The target is a Shimia protein of the "sensors of blue-light using FAD" family. Its site combines helix faces, a short strand and neighboring loops, including the C-terminal tail.

Target sequence: MKFVIYNSLSLHPAFETVDMEILREAFKFNATHGITGFLYRCHQHYYQYFEGTADIVDDLLPRIAKDKRHTDFQVLQVDDISSRRFTGWSMGYSRAASELQSALLSPSSSAEDVRERLTLEAQKQRATHIPPQKKM

The starting design is a 69-residue minibinder: MRRAERFRRYLRMALEDPDRMLRYMERSPDREAREAARRIRRKLRERGIGDYHAFVIVELYEFLERRAR

Structure prediction before any mutation:
């Protein structure tokens, strides 16, 4: 399997429907093709990790790079992995909390910084997820 | 107000706290909103916990699109 980490500049303001359109398309594609990953929006920039079989990752990467909804597409890392990091995340998503400085990323953030932030965001969402309730 | 602007407002609310938004929908006087929230909860149970926020956001977006028609 391979993974990719990239950042890019969104061509649309925050809180417009374009992020939802991206999520809807990615969620459907990723679930169908065994891609798992997490997308993070910090101010005007996207930061994403995605992983899957090498053939699918190699096919998807240039399609993302050519997507007209963003520009300044920059691959931070591409590498082989033996097991998934985001199992169960067909397309995770978070937005940076503007009041929390430690949640901020920039285009100069390293691949490791991006990966660590996305991992933390996924952990936070799992921690807030309410398990099925057993009434007693 | 334009339809797109209403969509942005509702989607922003869901992006900030999807679970809170689902809870409000479950208690809505609007039957369609209550039914949509129950459907989203059922689908979440079928899919597991990993996709929670993105899945809720996508399902809410589709509900709002249909309703704005």
């Amino acid at each position: 399997m391979k993974f990719v980490i990239y950042n890019s500049l969104s061509l649309h303001p925050a809180f417009e429907t374009v992020d939802m359109e991206i999520l809807r398309e990615a969620f459907k594609f990723n679930a169908t093709h065994g891609i798992t990953g997490f997308l993070y929006r910090c101010h005007q920039h996207y930061y994403q990790y995605f992983e899957g079989t090498a053939d699918i990752v190699d096919d998807l990467l240039p399609r993302i790079a050519k997507d007209k909804r963003h520009t300044d597409f920059q691959v931070l890392q591409v590498d082989d992995i033996s097991s998934r990091r985001f199992t169960g995340w067909s397309m995770g998503y978070s937005r940076a909390a503007s009041e929390l400085q430690s949640a901020l990323l920039s285009p100069s953030s390293s691949a490791e910084d991006v990966r660590e932030r996305l991992t933390l965001e996924a952990q936070k969402q799992r921690a807030t997820h309410i398990p099925p309730q057993k009434k007693m | 107000m334009r339809r797109a602007e209403r969509f942005r407002r509702y989607l922003r609310m869901a992006l900030e706290d999807p679970d809170r938004m689902l809870r409000y929908m479950e208690r809505s006087p609007d039957r369609e909103a209550r039914e949509a929230a129950r459907r989203i909860r059922r689908k979440l149970r079928e899919r597991g916990i990993g996709d929670y926020h993105a899945f809720v956001i996508v399902e809410l977006y589709e509900f709002l699109e249909r309703r704005a028609r």

All structures and binding effects here are computed, and none has been measured. Each round mutates the best binder so far, called the template. Mutated residues always belong to the binder, and the residues they contact belong to the target.

## Round 1: G50I+Y61F

Both mutations lie in helix 4. The starting design has no reliable placement on the target, so G50 and Y61 have no assignable contacts. Predicted binding is stronger, and this variant becomes the template. I50 rests on target loop residues G88 and W89, while F61 lies against T17, M20, E21 and R24. Added nonpolar character at both ends of the helix probably helps seat it, although the mutations cannot be credited separately.

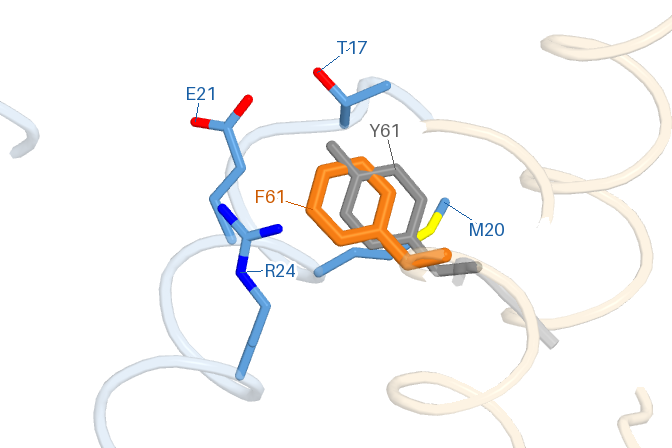
Y61F, with the old side chain gray, the new one orange, and target residues T17, M20, E21 and R24 blue. Each close-up shows one of several predicted models, with close polar atoms joined by dashes; a bond that most other predictions lack is treated as absent in the text.

## Round 2: L15V+R45S

L15 in helix 1 touches target F15 and M20, and R45 in helix 3 grazes P132 and Q133. Predicted binding is essentially unchanged, so the template stays. V15 meets F15 and Y93, and S45 sits against P132. Shorter side chains appear adequate at both positions.

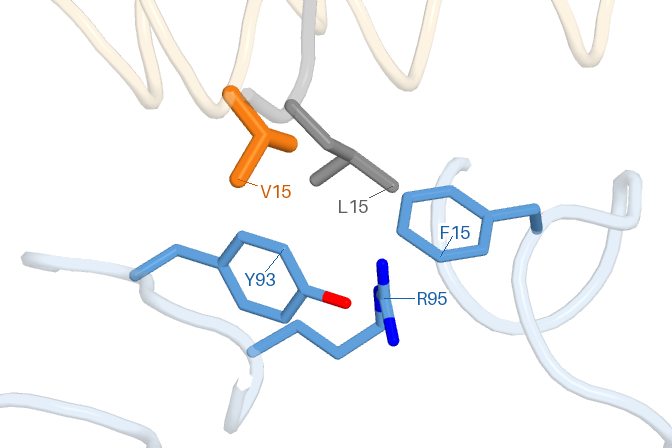
L15V near target F15, Y93 and R95, with the old binder superimposed on the new pose.

## Round 3: H53F+F55D

In helix 4, H53 leans on target Q125 and F55 brushes F27. The pair makes predicted binding far weaker and is dropped. No dependable pose remains. A carboxylate beside the nonpolar F27 ring is a plausible cause, though losing the polar histidine may also matter.

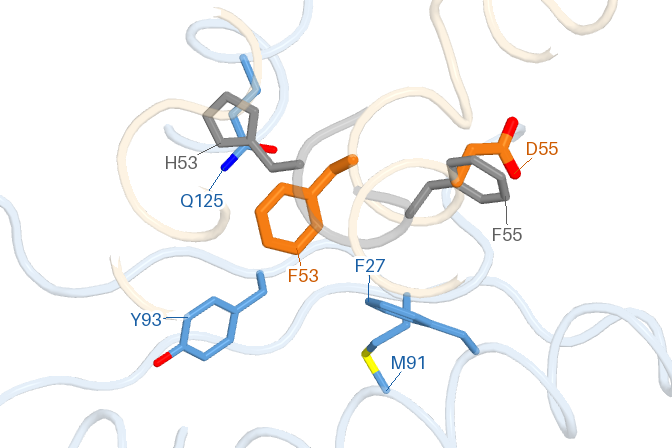
H53F+F55D with target F27, M91, Y93 and Q125.

## Round 4: D51V+F61K

D51 in helix 4 touches target F27 and W89 and hydrogen-bonds to the backbone of S90 and M91. F61 covers T17, M20, E21 and R24. Predicted binding is much weaker, with no settled placement, and the template is kept. Valine cannot make aspartate's side-chain hydrogen bonds, and lysine brings positive charge toward R24. Either could unseat the helix.

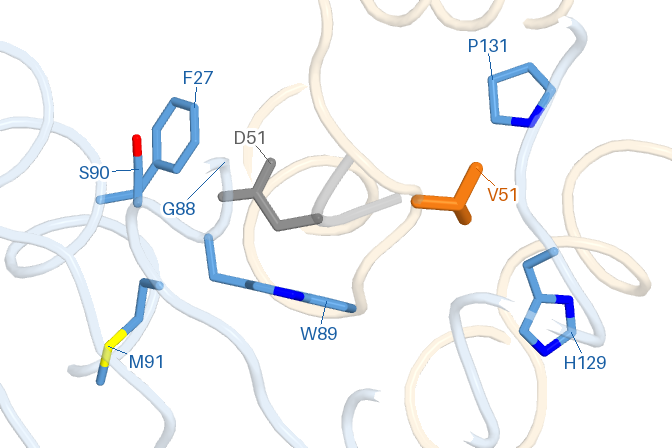
D51V among target residues including F27, W89, S90 and M91.

## Round 5: R23I+L44Q+I57V

Binder R23 in helix 2 has no lasting partner, L44 in helix 3 just reaches target P132, and I57 in helix 4 contacts M20 and Y93. The variant is set aside because predicted binding is weaker. Its pose is uncertain. Trimming I57 may loosen hydrophobic packing, but the other mutations could equally disturb the binder's fold.

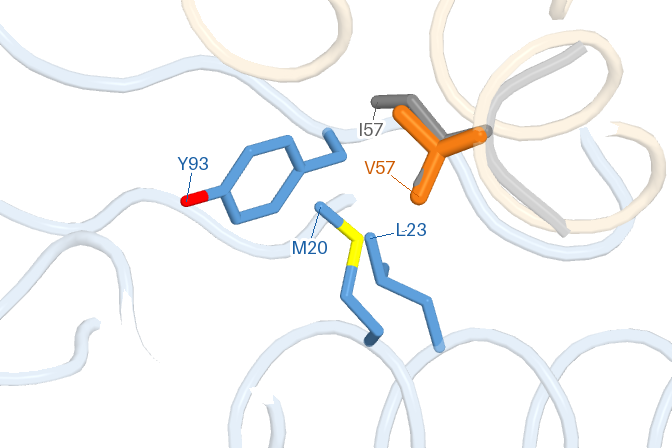
I57V with target M20, L23 and Y93.

## Round 6: R12H+R23Q

R12 in helix 1 lies against target F15, while binder R23 makes no persistent contact. Predicted binding holds level, and neither mutation is retained. H12 still touches F15, Q23 remains uninvolved, and binder I50 loses target G88. Neither arginine seems essential.

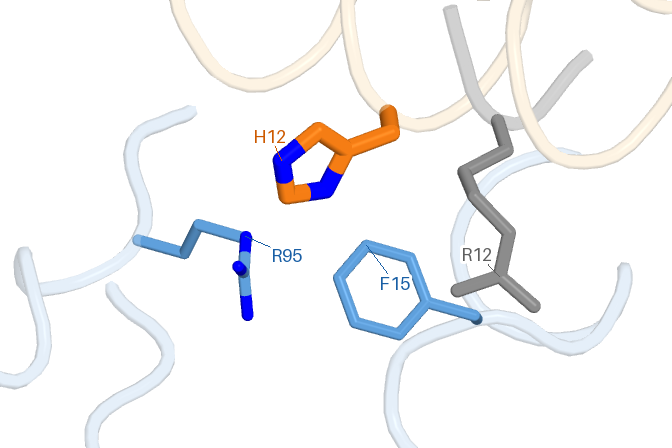
R12H beside target F15 and R95.

## Round 7: L11F+E62R+E65I

L11 in helix 1 contacts target T17 and M20. In helix 4, E62 touches R24 and forms a salt bridge with K28, while E65 pairs with R24. Far weaker predicted binding leaves the template in place. The variant cannot be positioned reliably. Removing both acids and adding arginine probably turns attraction to this basic patch into repulsion, and F11 may be too bulky.

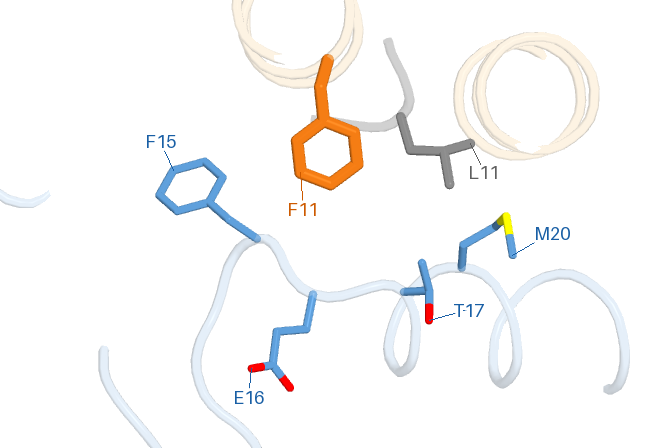
L11F with target F15, E16, T17 and M20.

## Round 8: D51E+E62A

D51 touches target F27 and W89 and bonds to the S90 and M91 backbone, while E62 engages R24 and K28. There is little change in predicted binding, and the template stands. E51 keeps the aromatic contacts without the hydrogen bonds, A62 has no stable partner, and binder L11 gains target E16. The lost polar contacts appear dispensable here, perhaps because E65 still pairs with R24.

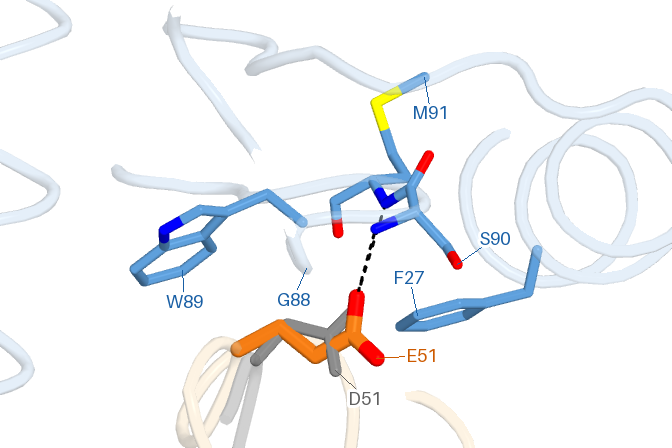
D51E with target F27, G88, W89, S90 and M91.

## Round 9: A54L+V58I+F61Y

Along helix 4, A54 lightly touches target M91 and Y93, V58 meets L23, R24 and F27, and F61 spans T17, M20, E21 and R24. Predicted binding weakens, no clear pose emerges, and the mutations are discarded. All three enlarge the contacting face, so crowding is likely, especially where leucine replaces alanine.

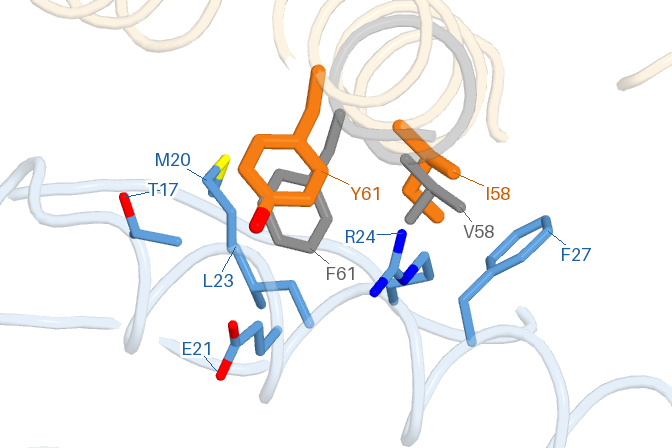
V58I+F61Y with target T17, M20, E21, L23, R24 and F27.

## Round 10: D19S+R23H

Binder D19 and R23, both in helix 2, lack consistent target contacts. Predicted binding is about the same, so the template is unchanged. S19 and H23 also find no partner, which probably explains the tolerance.

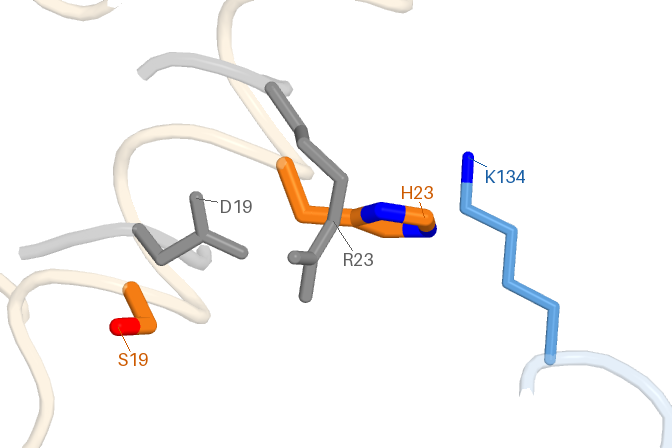
D19S+R23H with target K134.

## Round 11: I49L+I57D

I49, at the start of helix 4, skims target H129, and I57 rests on M20 and Y93. This combination gives much weaker predicted binding and is not kept. With no trustworthy pose, the likeliest explanation is the cost of burying aspartate against a hydrophobic surface, since I49L is chemically mild.

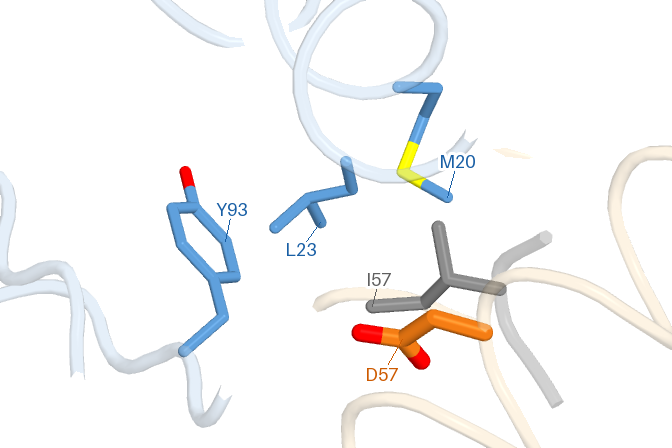
I57D with target M20, L23 and Y93.

## Round 12: D19N+Y52R

Binder D19 has no regular partner, while Y52 in helix 4 lies on target H129. Predicted binding becomes far stronger, and both mutations enter the template. R52 keeps the H129 contact and adds a hydrogen bond to it, while N19 stays unengaged. Other contacts rearrange, with binder H53 moving from target Q125 to Y93. The new bond may drive the gain, but removing the charge at position 19 could contribute.

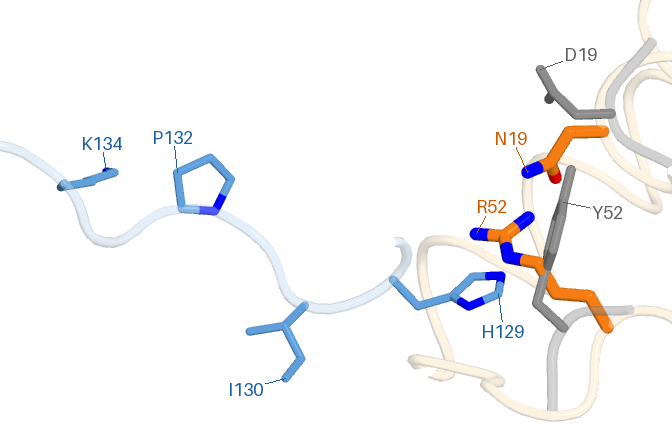
D19N+Y52R with target H129, I130, P132 and K134.

## Round 13: L15A+I50N

Binder L15 now touches target D19, M20, Y93 and R95, and I50 sits on G88 and W89. The result is stronger predicted binding and a new template. The pose shifts, with A15 retaining only M20, binder F7 and L11 reaching target T17, and binder P18 meeting I130. N50 preserves the loop packing and hydrogen-bonds to R126 and the T87 backbone. An amide, able both to donate and to accept hydrogen bonds, seems well suited to this spot.

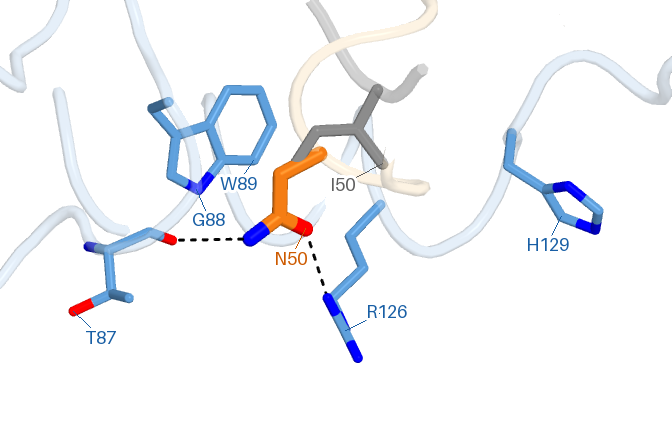
I50N with target T87, G88, W89, R126 and H129.

## Round 14: E16N+R42P+N50D

Binder E16 in helix 1 forms a salt bridge with target R95, R42 in helix 3 touches Q133, and N50 bonds to T87 and R126. Predicted binding is far weaker, so the template remains. N16 and P42 lose their partners, and helix 1 gives up contacts with T17 and M20. D50 forms a salt bridge with R126 but loses the T87 bond. The new ion pair apparently cannot offset these losses, and proline may also distort helix 3.

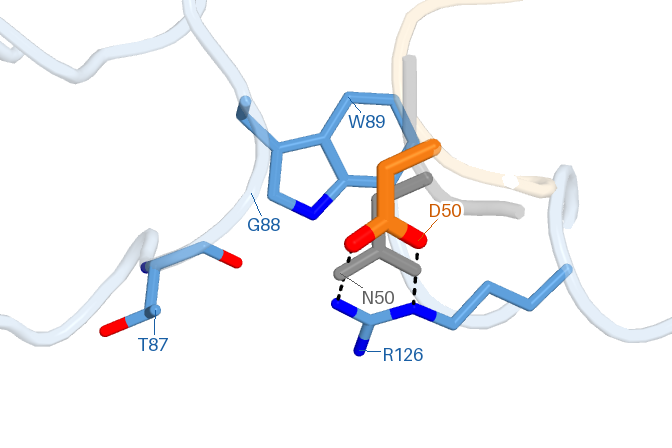
N50D with target T87, G88, W89 and R126.

## Round 15: G48D+N50I+V58I

G48, in the loop before helix 4, has no sustained contact. N50 engages target T87, G88, W89 and R126, and V58 touches L23 and R24. Predicted binding comes out weaker, and nothing is carried forward. D48 finds no partner, I50 touches only G88, and I58 adds F27, while binder R41 and R42 release target Q133. Losing the N50 hydrogen bonds is a likely cause, consistent with round 13.

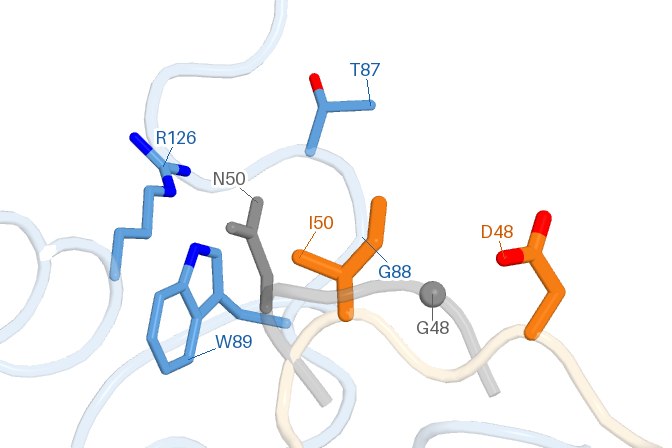
G48D+N50I with target T87, G88, W89 and R126.

## Round 16: I49P+R52F

I49 contacts target H129, while R52 now bonds to the I130 backbone and touches P132. With weaker predicted binding, the variant is passed over. P49 meets R126 and H129, and F52 meets T128 and H129. Phenylalanine cannot replace arginine's hydrogen bond, and binder R41 loses its bond to the P131 backbone, suggesting a looser hold on the target's tail.

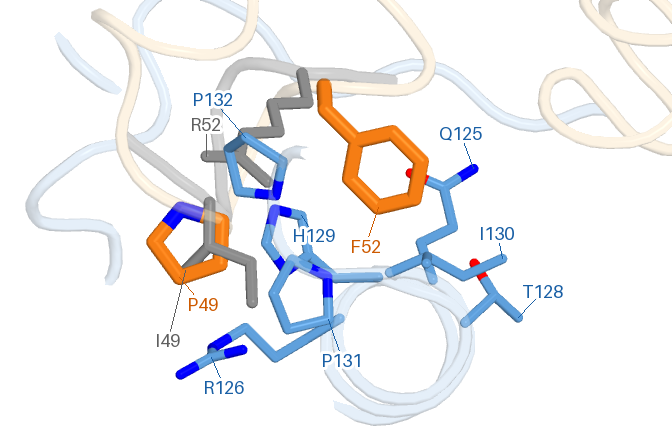
I49P+R52F among target residues including R126, T128, H129, I130 and P132.

## Round 17: R52F+F61Y

R52 engages target I130 and P132, and F61 lies over T17, M20, E21 and R24. Together the mutations leave predicted binding much weaker, and the template is retained. F52 touches T128, H129 and I130 without hydrogen bonding. Y61 bonds to E21 but leaves T17, as does binder L11. The loss exceeds that of round 16, hinting that the hydroxyl disrupts packing, although I49P also differs between the variants.

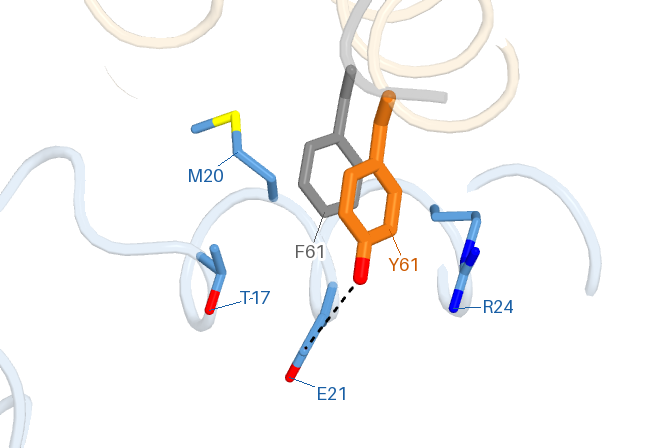
F61Y with target T17, M20, E21 and R24.

## Round 18: L11Y+R42H

L11 nestles against target T17 and M20, and R42 touches Q133. Predicted binding is far weaker, with no well-defined pose, and both mutations are dropped. As in round 7, an aromatic ring at position 11 may overfill the space, though neither round tests it alone.

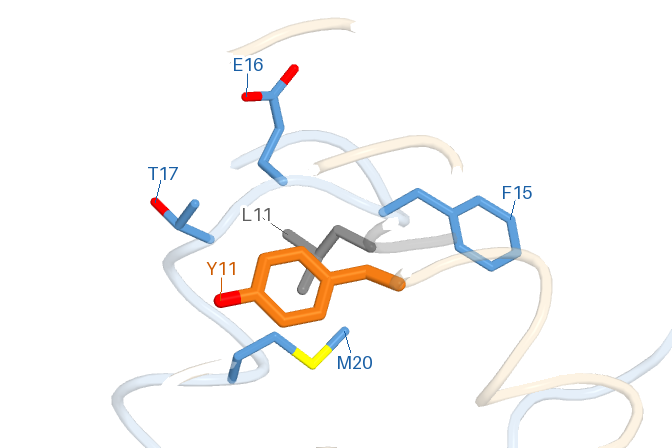
L11Y with target F15, E16, T17 and M20.

## Round 19: G48D+I49P+A54S

G48 has no firm contact, I49 touches target H129, and A54 now rests on F27. Predicted binding is stronger, and all three mutations join the template. D48 reaches G88, while P49 has no steady partner. S54 fits against L23 and F27 and hydrogen-bonds to the backbone of M91 and Y93, and binder H53 gains a bond to Q125. Since G48D and I49P each appeared in less favored variants, serine is the likeliest contributor, apparently small enough to fit while satisfying the strand's backbone.

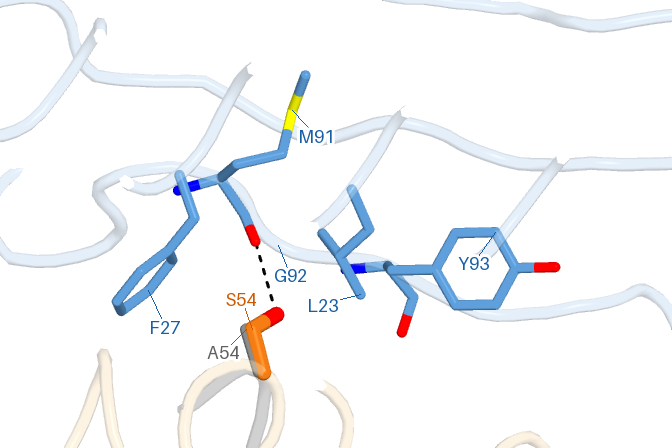
A54S with target L23, F27, M91, G92 and Y93.

## The resulting design

The best design is that of round 19, whose predicted binding is far stronger than the starting design's and whose interface is modelled with confidence. It carries L15A+D19N+G48D+I49P+G50N+Y52R+A54S+Y61F.

Final sequence: MRRAERFRRYLRMAAEDPNRMLRYMERSPDREAREAARRIRRKLRERDPNDRHSFVIVELFEFLERRAR

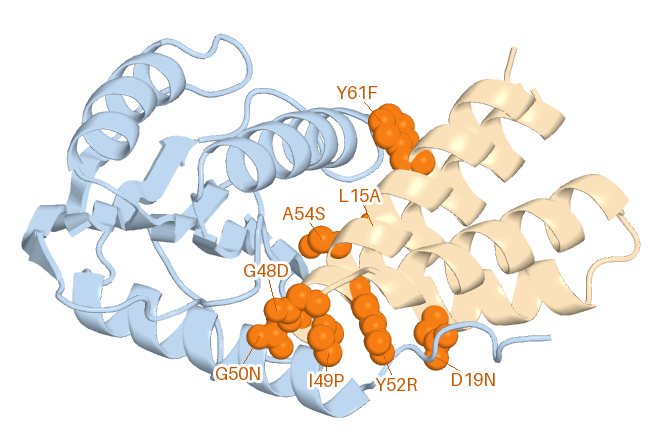
The whole final complex, with the target pale blue, the binder pale orange, and side chains that differ from the start as orange spheres.

## What this target wants

The predictions favor an interface carried by binder helix 4, although mutations came in groups and individual preferences remain inferences. Its first turns favor polar side chains: an amide at 50 for target T87 and R126, an acid at 51 near S90, arginine at 52 beside the tail, and a small hydroxyl at 54 for the M91 and Y93 backbone.

Farther along, the predictions favor nonpolar packing, with binder F55, I57, V58 and F61 covering the target helix from T17 to F27. Binder E62 and E65 complement target R24, though E62 appears replaceable. Binder L11 and A15 flank target M20, and R41 and R45 in helix 3 bond to the tail's backbone. Binder positions 12 and 23 tolerate polar substitutions.

The predictions argue against charges at binder positions 55, 57 and 61, aromatic rings at 11 and 52, bulk at 54, tyrosine at 61, and removing both acids facing target R24. They favor new hydrogen bonds where the surrounding packing is preserved.